Side-chain changes in a minibinder for a bacterial DUF507 protein

The starting design is a helical minibinder of 91 residues that rests its first and third helices against a mostly helical surface of the target, a bacterial DUF507 domain-containing protein.

Starting design: NEVDEILEEFDDLLEIILYRVVPDVDDEFVDIIKKILYKKAKKIKSPKKLYLFLDKLSKYMILYFSRSGVKSKKDYIKLFEKIIDEVLKQL

Target: MQPNKAYDEVVEFIASSSPQNVIAFRPSEEAKARVADLIFREKTEGLSDEEKSELDHYMQIEHLMRLAKARAHEYLGK

Co-folded model of the target and the binder:
């Protein structure tokens, strides 16, 4: 795979280290509850700048994990 | 099944995008969007392609919903359908 973006090497490293574990990873119920709370409060009260940043970082991490999971499936022949 | 599990992973991101870029989002609207997505995405048999489809879909939603002059939920649904079909063509 030829890198196209700065994070491509990180995606490759994560995916190749333990492809089965990468694919199986799910956030804990506590992490999902935090995200649900942030979404709920965003639509009802609004969020602080720090809370908006937290939700933005979650979206970036989800993007990274989607790419890593796609690459991990390739290692396992899917 | 694995497609359903992958789509369930995407639910949180989908809701974040919708609540940020579509005014007056409610549970009924979210449910309609999810049903459209799940119906179209179940045709993607490769988990790799499904993850790549969802990644591109999220980027297109952010780009087009936040920049559109669309004001009604009905028009957002039509836009979502166009976006899904466009992303499917690019797979």
């Amino acid at each position: 795979m030829q890198p196209n973006k700065a994070y491509d090497e990180v995606v490759e490293f994560i995916a190749s280290s333990s492809p089965q574990n990468v694919i199986a990873f799910r956030p804990s119920e506590e992490a999902k509850a935090r995200v649900a709370d942030l979404i709920f409060r965003e639509k009802t009260e609004g969020l602080s700048d720090e809370e908006k940043s937290e939700l933005d970082h979650y979206m970036q991490i989800e993007h990274l994990m989607r790419l890593a999971k796609a690459r991990a499936h390739e290692y396992l022949g899917k | 099944n694995e497609v359903d599990e992958i789509l369930e992973e995407f639910d949180d991101l989908l809701e974040i995008i919708l609540y940020r870029v579509v005014p007056d989002v409610d549970d009924e609207f979210v449910d309609i969007i999810k049903k459209i997505l799940y119906k179209k995405a179940k045709k993607i048999k490769s988990p790799k392609k499904l993850y790549l489809f969802l990644d591109k879909l999220s980027k297109y939603m952010i780009l087009y919903f936040s920049r559109s002059g669309v004001k009604s939920k009905k028009d957002y649904i039509k836009l979502f359908e166009k976006i899904i079909d466009e992303v499917l063509k690019q797979l």

All structures and binding outcomes here are computed, and none comes from measurement.

On binder helix 1, Leu13 and Ile16 cover a hydrophobic patch formed by target Ile39, Leu55, Tyr58 and Met59, with salt bridges from binder Glu9 and Arg20 on either side. On helix 3, Tyr51 lies along target Arg66, Lys69, Ala70 and His73, while binder Lys48 and Asp55 pair with opposite charges. Each mutant is made from, and compared with, the baseline, meaning the best design so far.

Are asparagine in place of binder Arg20 and glutamine in place of Ser46 tolerated without loss of affinity?

Prediction: No, affinity is expected to fall. Arg20 forms salt bridges with target Glu42 and Asp56 and leans on Leu55, whereas binder Ser46 only grazes target Lys78. Losing the arginine's charge is the likelier cause, but the mutant cannot be placed reliably on the target, so its contacts are unknown.

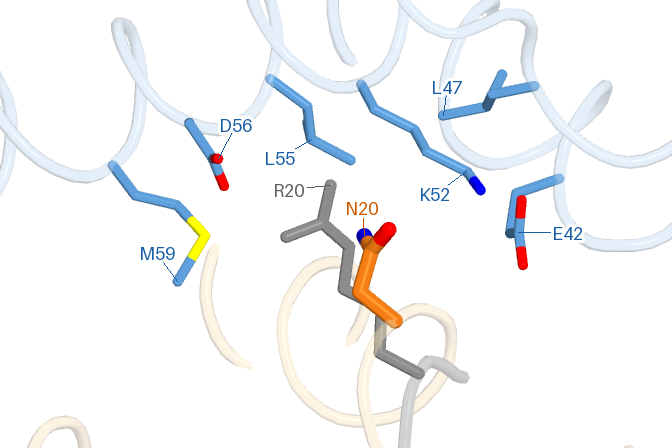
Asparagine in place of Arg20, with the old side chain gray, the new one orange and target residues, including Glu42, Leu55 and Asp56, blue. Each close-up shows one of several predicted models, with close polar atoms joined by dashes; the discussion ignores those that don't recur across predictions.

Is alanine in place of binder Tyr19 worth making?

Prediction: Not for binding, which is expected to stay about the same. Alanine keeps the contact with target Lys43 but gives up Ile39. Binder Glu15 now meets that isoleucine, which may compensate.

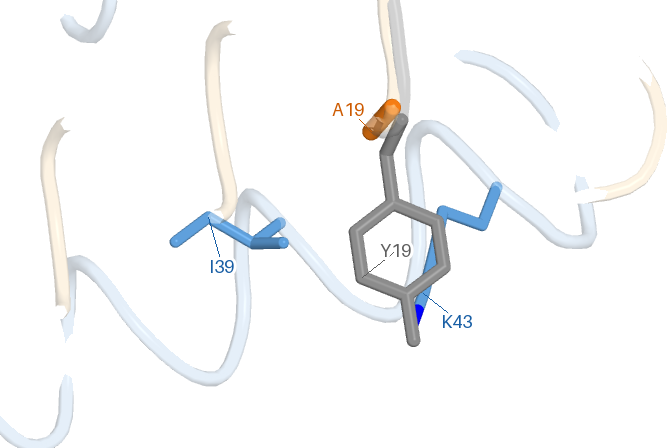
Alanine in place of Tyr19, with target Ile39 and Lys43.

Does aspartate in place of binder Glu5 strengthen or weaken the complex?

Prediction: It does neither in the model. Both acidic side chains only brush target Arg26 from helix 1, so shortening this one has little to disturb.

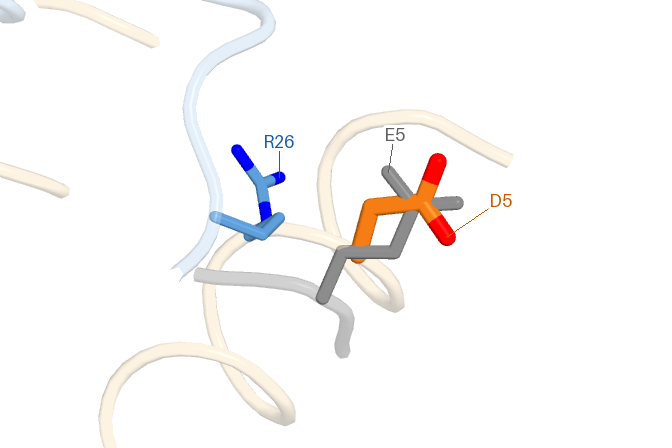
Aspartate in place of Glu5, with target Arg26.

Can the binder take alanine in place of Lys48 and phenylalanine in place of Lys59 without losing affinity?

Prediction: Yes, and predicted affinity even improves. On helix 3, Ala48 stays against target Ala70 but lacks the lysine's salt bridge to Glu74. Binder Lys59 skims target His63, and the phenylalanine finds no lasting partner. These contacts do not explain the gain, and neither change can be credited alone. Both enter the baseline.

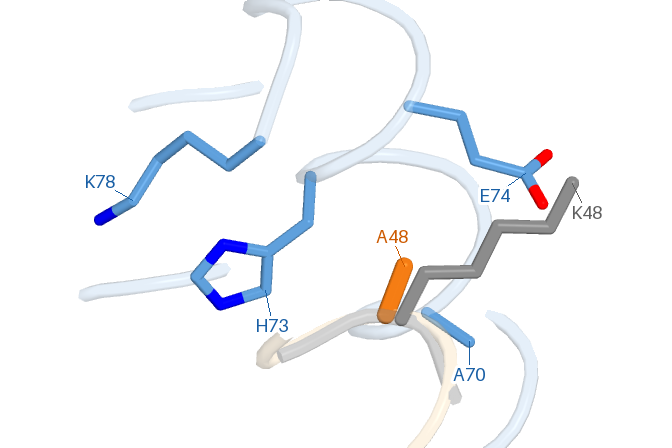
Alanine in place of Lys48, with target Ala70 and Glu74.

Consider histidine in place of binder Pro47. Is it worth it?

Prediction: Not for binding, where no real change is expected. Proline rests on target His73 and Lys78, and histidine keeps only His73. New contacts elsewhere, including a backbone hydrogen bond between binder Ala48 and target Lys78, bring no net benefit.

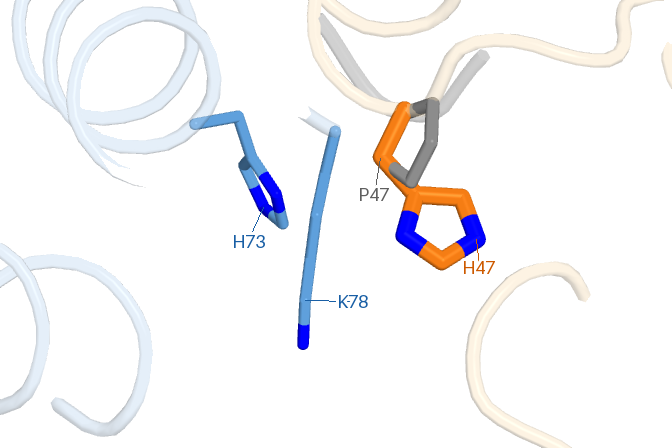
Histidine in place of Pro47, with target His73 and Lys78.

Do alanine in place of binder Glu9 and glutamate in place of Asp12 strengthen or weaken the complex?

Prediction: They weaken the modelled complex. Alanine loses the salt bridges to target Arg26 and Lys69, while position 12 trades contact with target Ile39 for a hydrogen bond to Tyr58. The lost bridges may outweigh that bond, though the two effects are not separated.

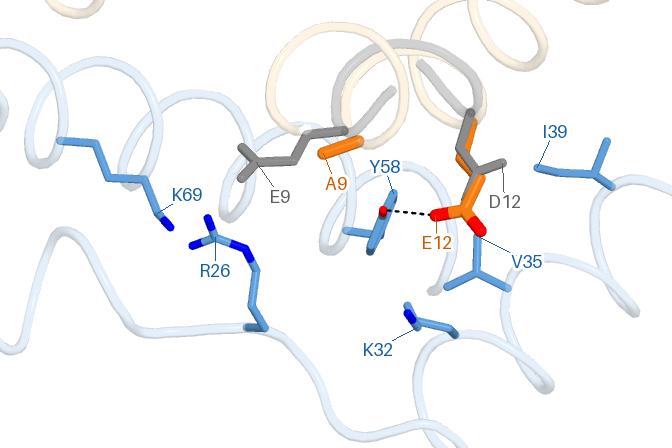
Alanine in place of Glu9 and glutamate in place of Asp12, with target Arg26, Ile39, Tyr58 and Lys69.

Are serine in place of binder Glu9 and tyrosine in place of Ala48 tolerated?

Prediction: No, computed affinity drops. Serine seems too short to reach target Arg26 and Lys69. Tyrosine keeps target Ala70 and extends to Glu74, but that wider contact does not rescue the mutant and could itself be a cost.

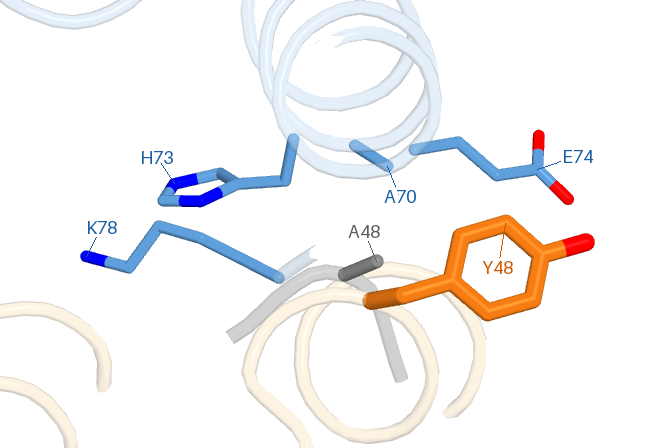
Tyrosine in place of Ala48, with target Ala70 and Glu74.

Would glutamine in place of binder Glu9 be worthwhile?

Prediction: Probably, yes. A gain in binding is predicted. Glutamine still lies against target Arg26 and hydrogen bonds to Lys69, while binder Glu5 takes over the salt bridge to that arginine. Length and hydrogen bonding appear to matter more than charge at position 9. Gln9 joins the baseline.

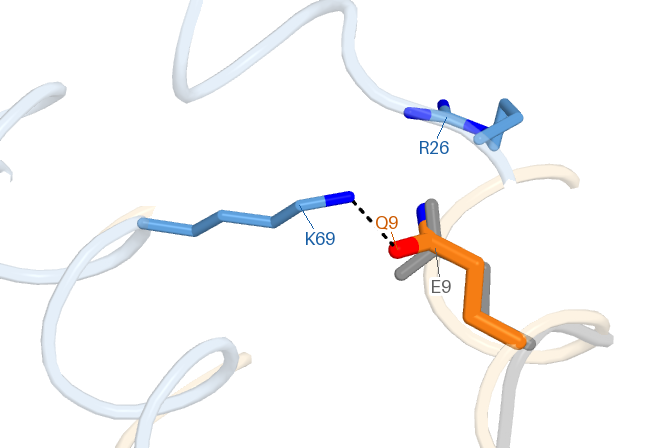
Glutamine in place of Glu9, with target Arg26 and Lys69.

Does phenylalanine in place of binder Leu54 strengthen or weaken the complex?

Prediction: It is expected to weaken it greatly. Either residue hardly reaches target Arg66, yet binder Gln9 loses target Arg26 and Lys69, and binder Pro47 leaves target Lys78. The larger ring may upset the way the binder's helices fit together.

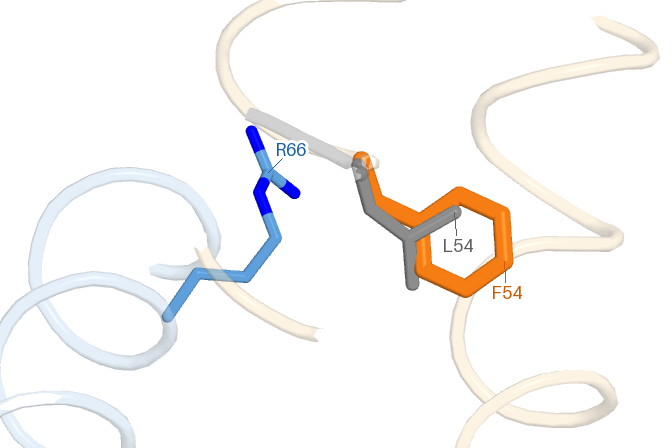
Phenylalanine in place of Leu54, with target Arg66.

Is glycine in place of binder Asp12 tolerated without loss of affinity?

Prediction: No, a large loss is predicted. Contact from position 12 to target Ile39 nearly vanishes, and binder Glu15 and Asp27 lose their salt bridges to target Lys43. Glycine makes a backbone more flexible, so it plausibly loosens helix 1.

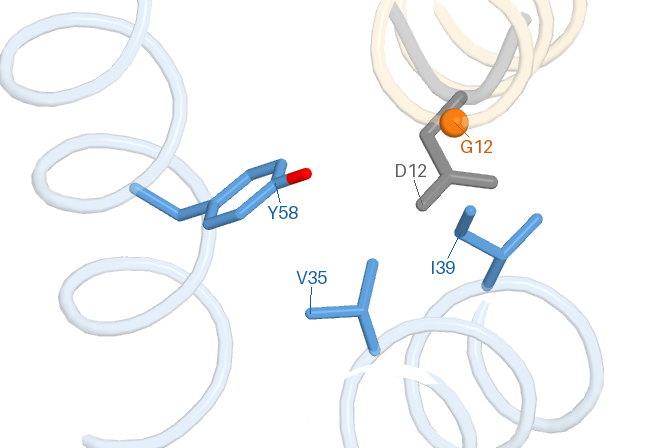
Glycine in place of Asp12, with target Val35, Ile39 and Tyr58.

Is it worth combining alanine in place of binder Tyr19 with valine in place of Ala48?

Prediction: Probably not, as binding is predicted to fall sharply. Position 19 still meets target Lys43, but position 48 shifts from target Ala70 to His73 and Glu74. Ala19 alone is neutral in the starting design, which casts suspicion on valine, a branched residue less suited to helices, although the baseline now differs.

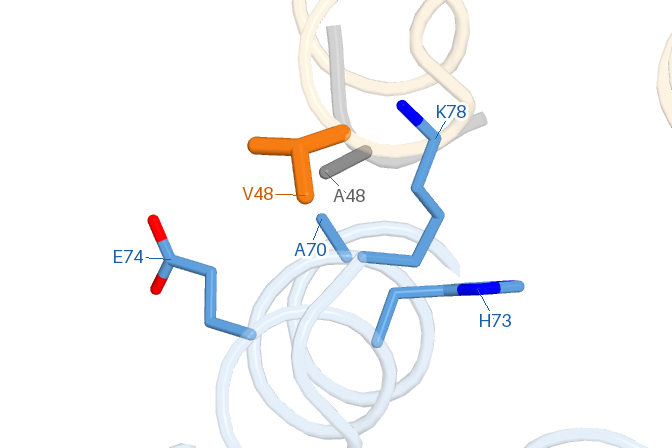
Valine in place of Ala48, with target Ala70, His73 and Glu74.

Does aspartate in place of binder Ala48 make the complex stronger or weaker?

Prediction: Much weaker, in the model. Aspartate retains the contact with target Ala70 but brings a negative charge close to Glu74. Repulsion is the likely cause, and new contacts along helix 1 do not make up for it.

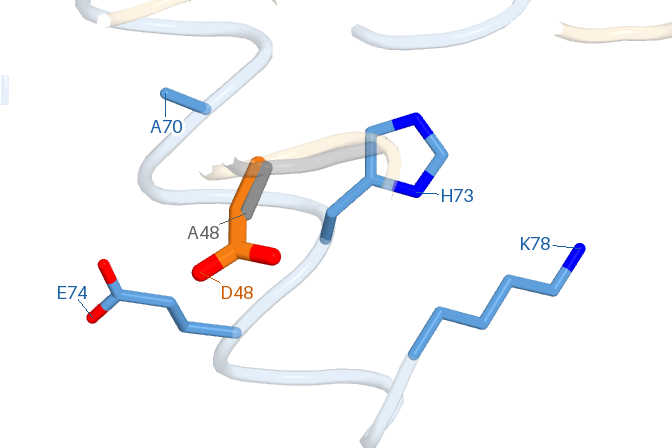
Aspartate in place of Ala48, with target Ala70 and Glu74.

Does the binder tolerate glutamate in place of Asp55?

Prediction: No, modelled affinity declines. Both residues hydrogen bond to target His63 and form a salt bridge with Arg66, but glutamate settles against His63 instead of Leu67. The longer side chain apparently fits less well despite carrying the same charge.

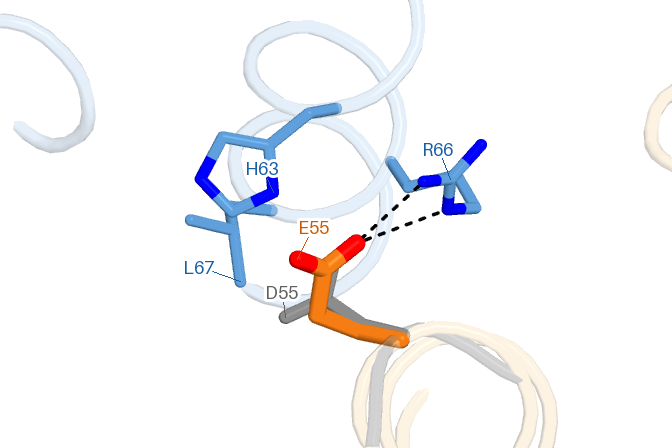
Glutamate in place of Asp55, with target His63, Arg66 and Leu67.

Would leucine in place of binder Phe10 pay off?

Prediction: Probably not, since a steep drop in binding is expected. Phenylalanine only grazes target Arg66, and leucine has no consistent target contact. Nearby, binder Gln9, Asp12 and Leu13 lose interactions with target Lys69, Ile39 and Met59, respectively, suggesting that the ring helps position helix 1.

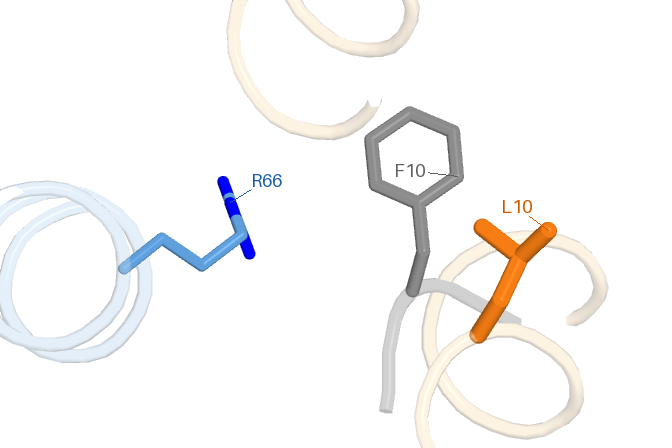
Leucine in place of Phe10, with target Arg66.

Do glutamines in place of binder Tyr51 and Asp55 strengthen or weaken the complex?

Prediction: They are predicted to weaken it. Gln51 gains a hydrogen bond to target Arg66 but lacks the tyrosine's contact with His73. Binder Gln55 keeps the hydrogen bond to target His63 but cannot form the salt bridge with Arg66. Either loss could be responsible.

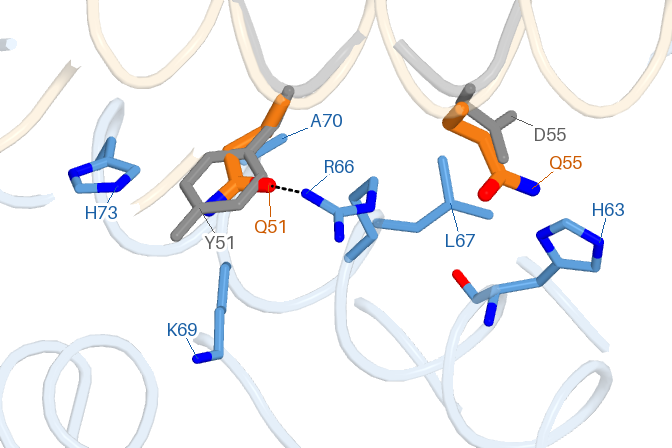
Glutamines in place of Tyr51 and Asp55, with target His63, Arg66 and His73.

Are glutamate in place of binder Gln9 and asparagine in place of Leu18 tolerated?

Prediction: No, the model shows a loss of affinity. Glu9 recovers its salt bridges to target Arg26 and Lys69, while binder Glu5 loses its own, undoing the earlier favorable exchange. Position 18 makes no regular target contact either way, and its share in the result is unknown.

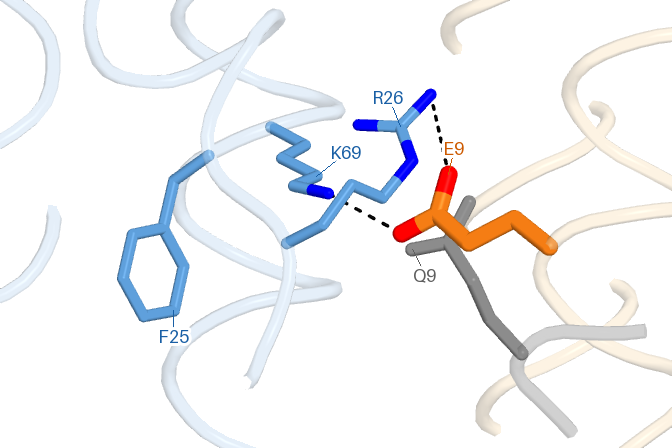
Glutamate in place of Gln9, with target Phe25, Arg26 and Lys69.

Is isoleucine in place of binder Leu13 worth making?

Prediction: Probably, yes, with tighter binding expected. Leucine rests on target Met59, whereas isoleucine also reaches Tyr58 and Glu62. Binder Phe10 and Asp12 settle against target Arg66 and Tyr58, respectively. Leucine and isoleucine are the same size, so the gain likely comes from shape. Ile13 enters the baseline.

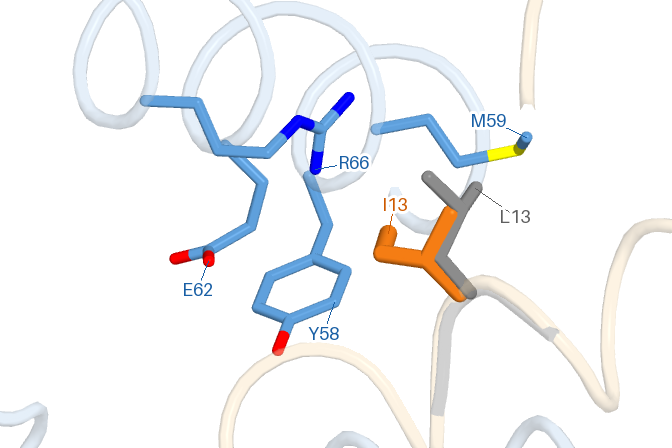
Isoleucine in place of Leu13, with target Tyr58, Met59 and Glu62.

Does asparagine in place of binder Ser46 strengthen or weaken the complex?

Prediction: Neither, as computed binding is about the same. This loop position makes no persistent target contact with either polar residue, and serine stays.

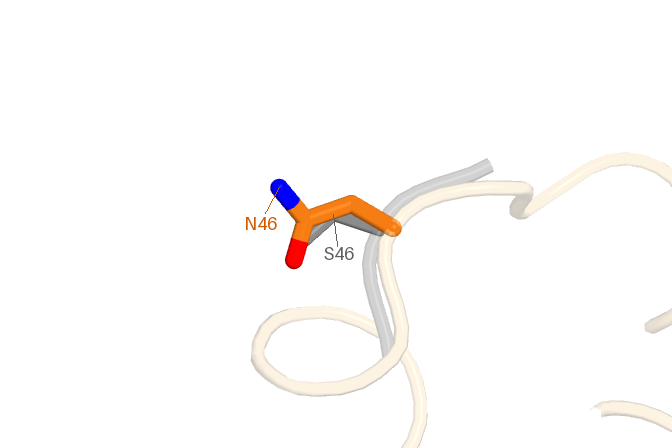
Asparagine in place of Ser46, with no target residue near enough to draw.

The best design carries glutamine in place of Glu9, isoleucine in place of Leu13, alanine in place of Lys48 and phenylalanine in place of Lys59. It is predicted to bind far better than the starting design, and its interface is modelled with confidence.

Final design: NEVDEILEQFDDILEIILYRVVPDVDDEFVDIIKKILYKKAKKIKSPAKLYLFLDKLSFYMILYFSRSGVKSKKDYIKLFEKIIDEVLKQL

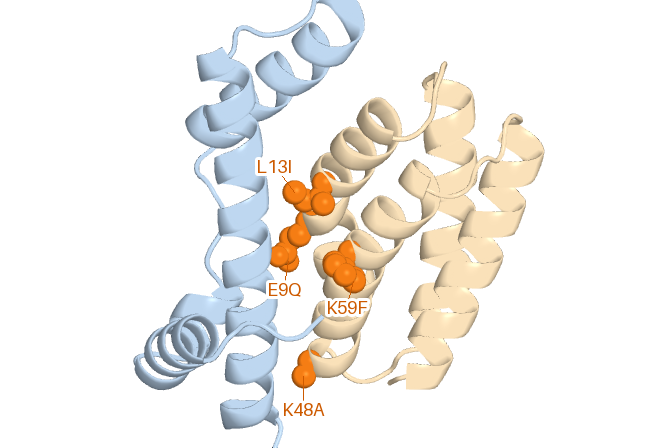
The final complex, with the target pale blue, the binder pale orange and side chains that differ from the start as orange spheres.

For this target, the predictions favor a hydrophobic center on binder helix 1, with Ile13 and Ile16 covering the patch around target Tyr58 and Met59. Long polar side chains flank it: glutamine at position 9 for target Arg26 and Lys69, and probably arginine at 20 for target Glu42 and Asp56. On helix 3, they favor a small alanine at 48 against target Ala70, a short acidic residue at 55 for target His63 and Arg66, and probably tyrosine at 51, spanning target Arg66 to His73.

The predictions disfavor negative charge beside target Glu74, glycine at binder position 12 and, less certainly, short side chains at 9 or bulky ones at 48. They also favor keeping binder Phe10 and Leu54, which touch the target little but seem to support the residues that do. Binder positions 5, 19, 46 and 47 accept the single changes tried with little predicted effect.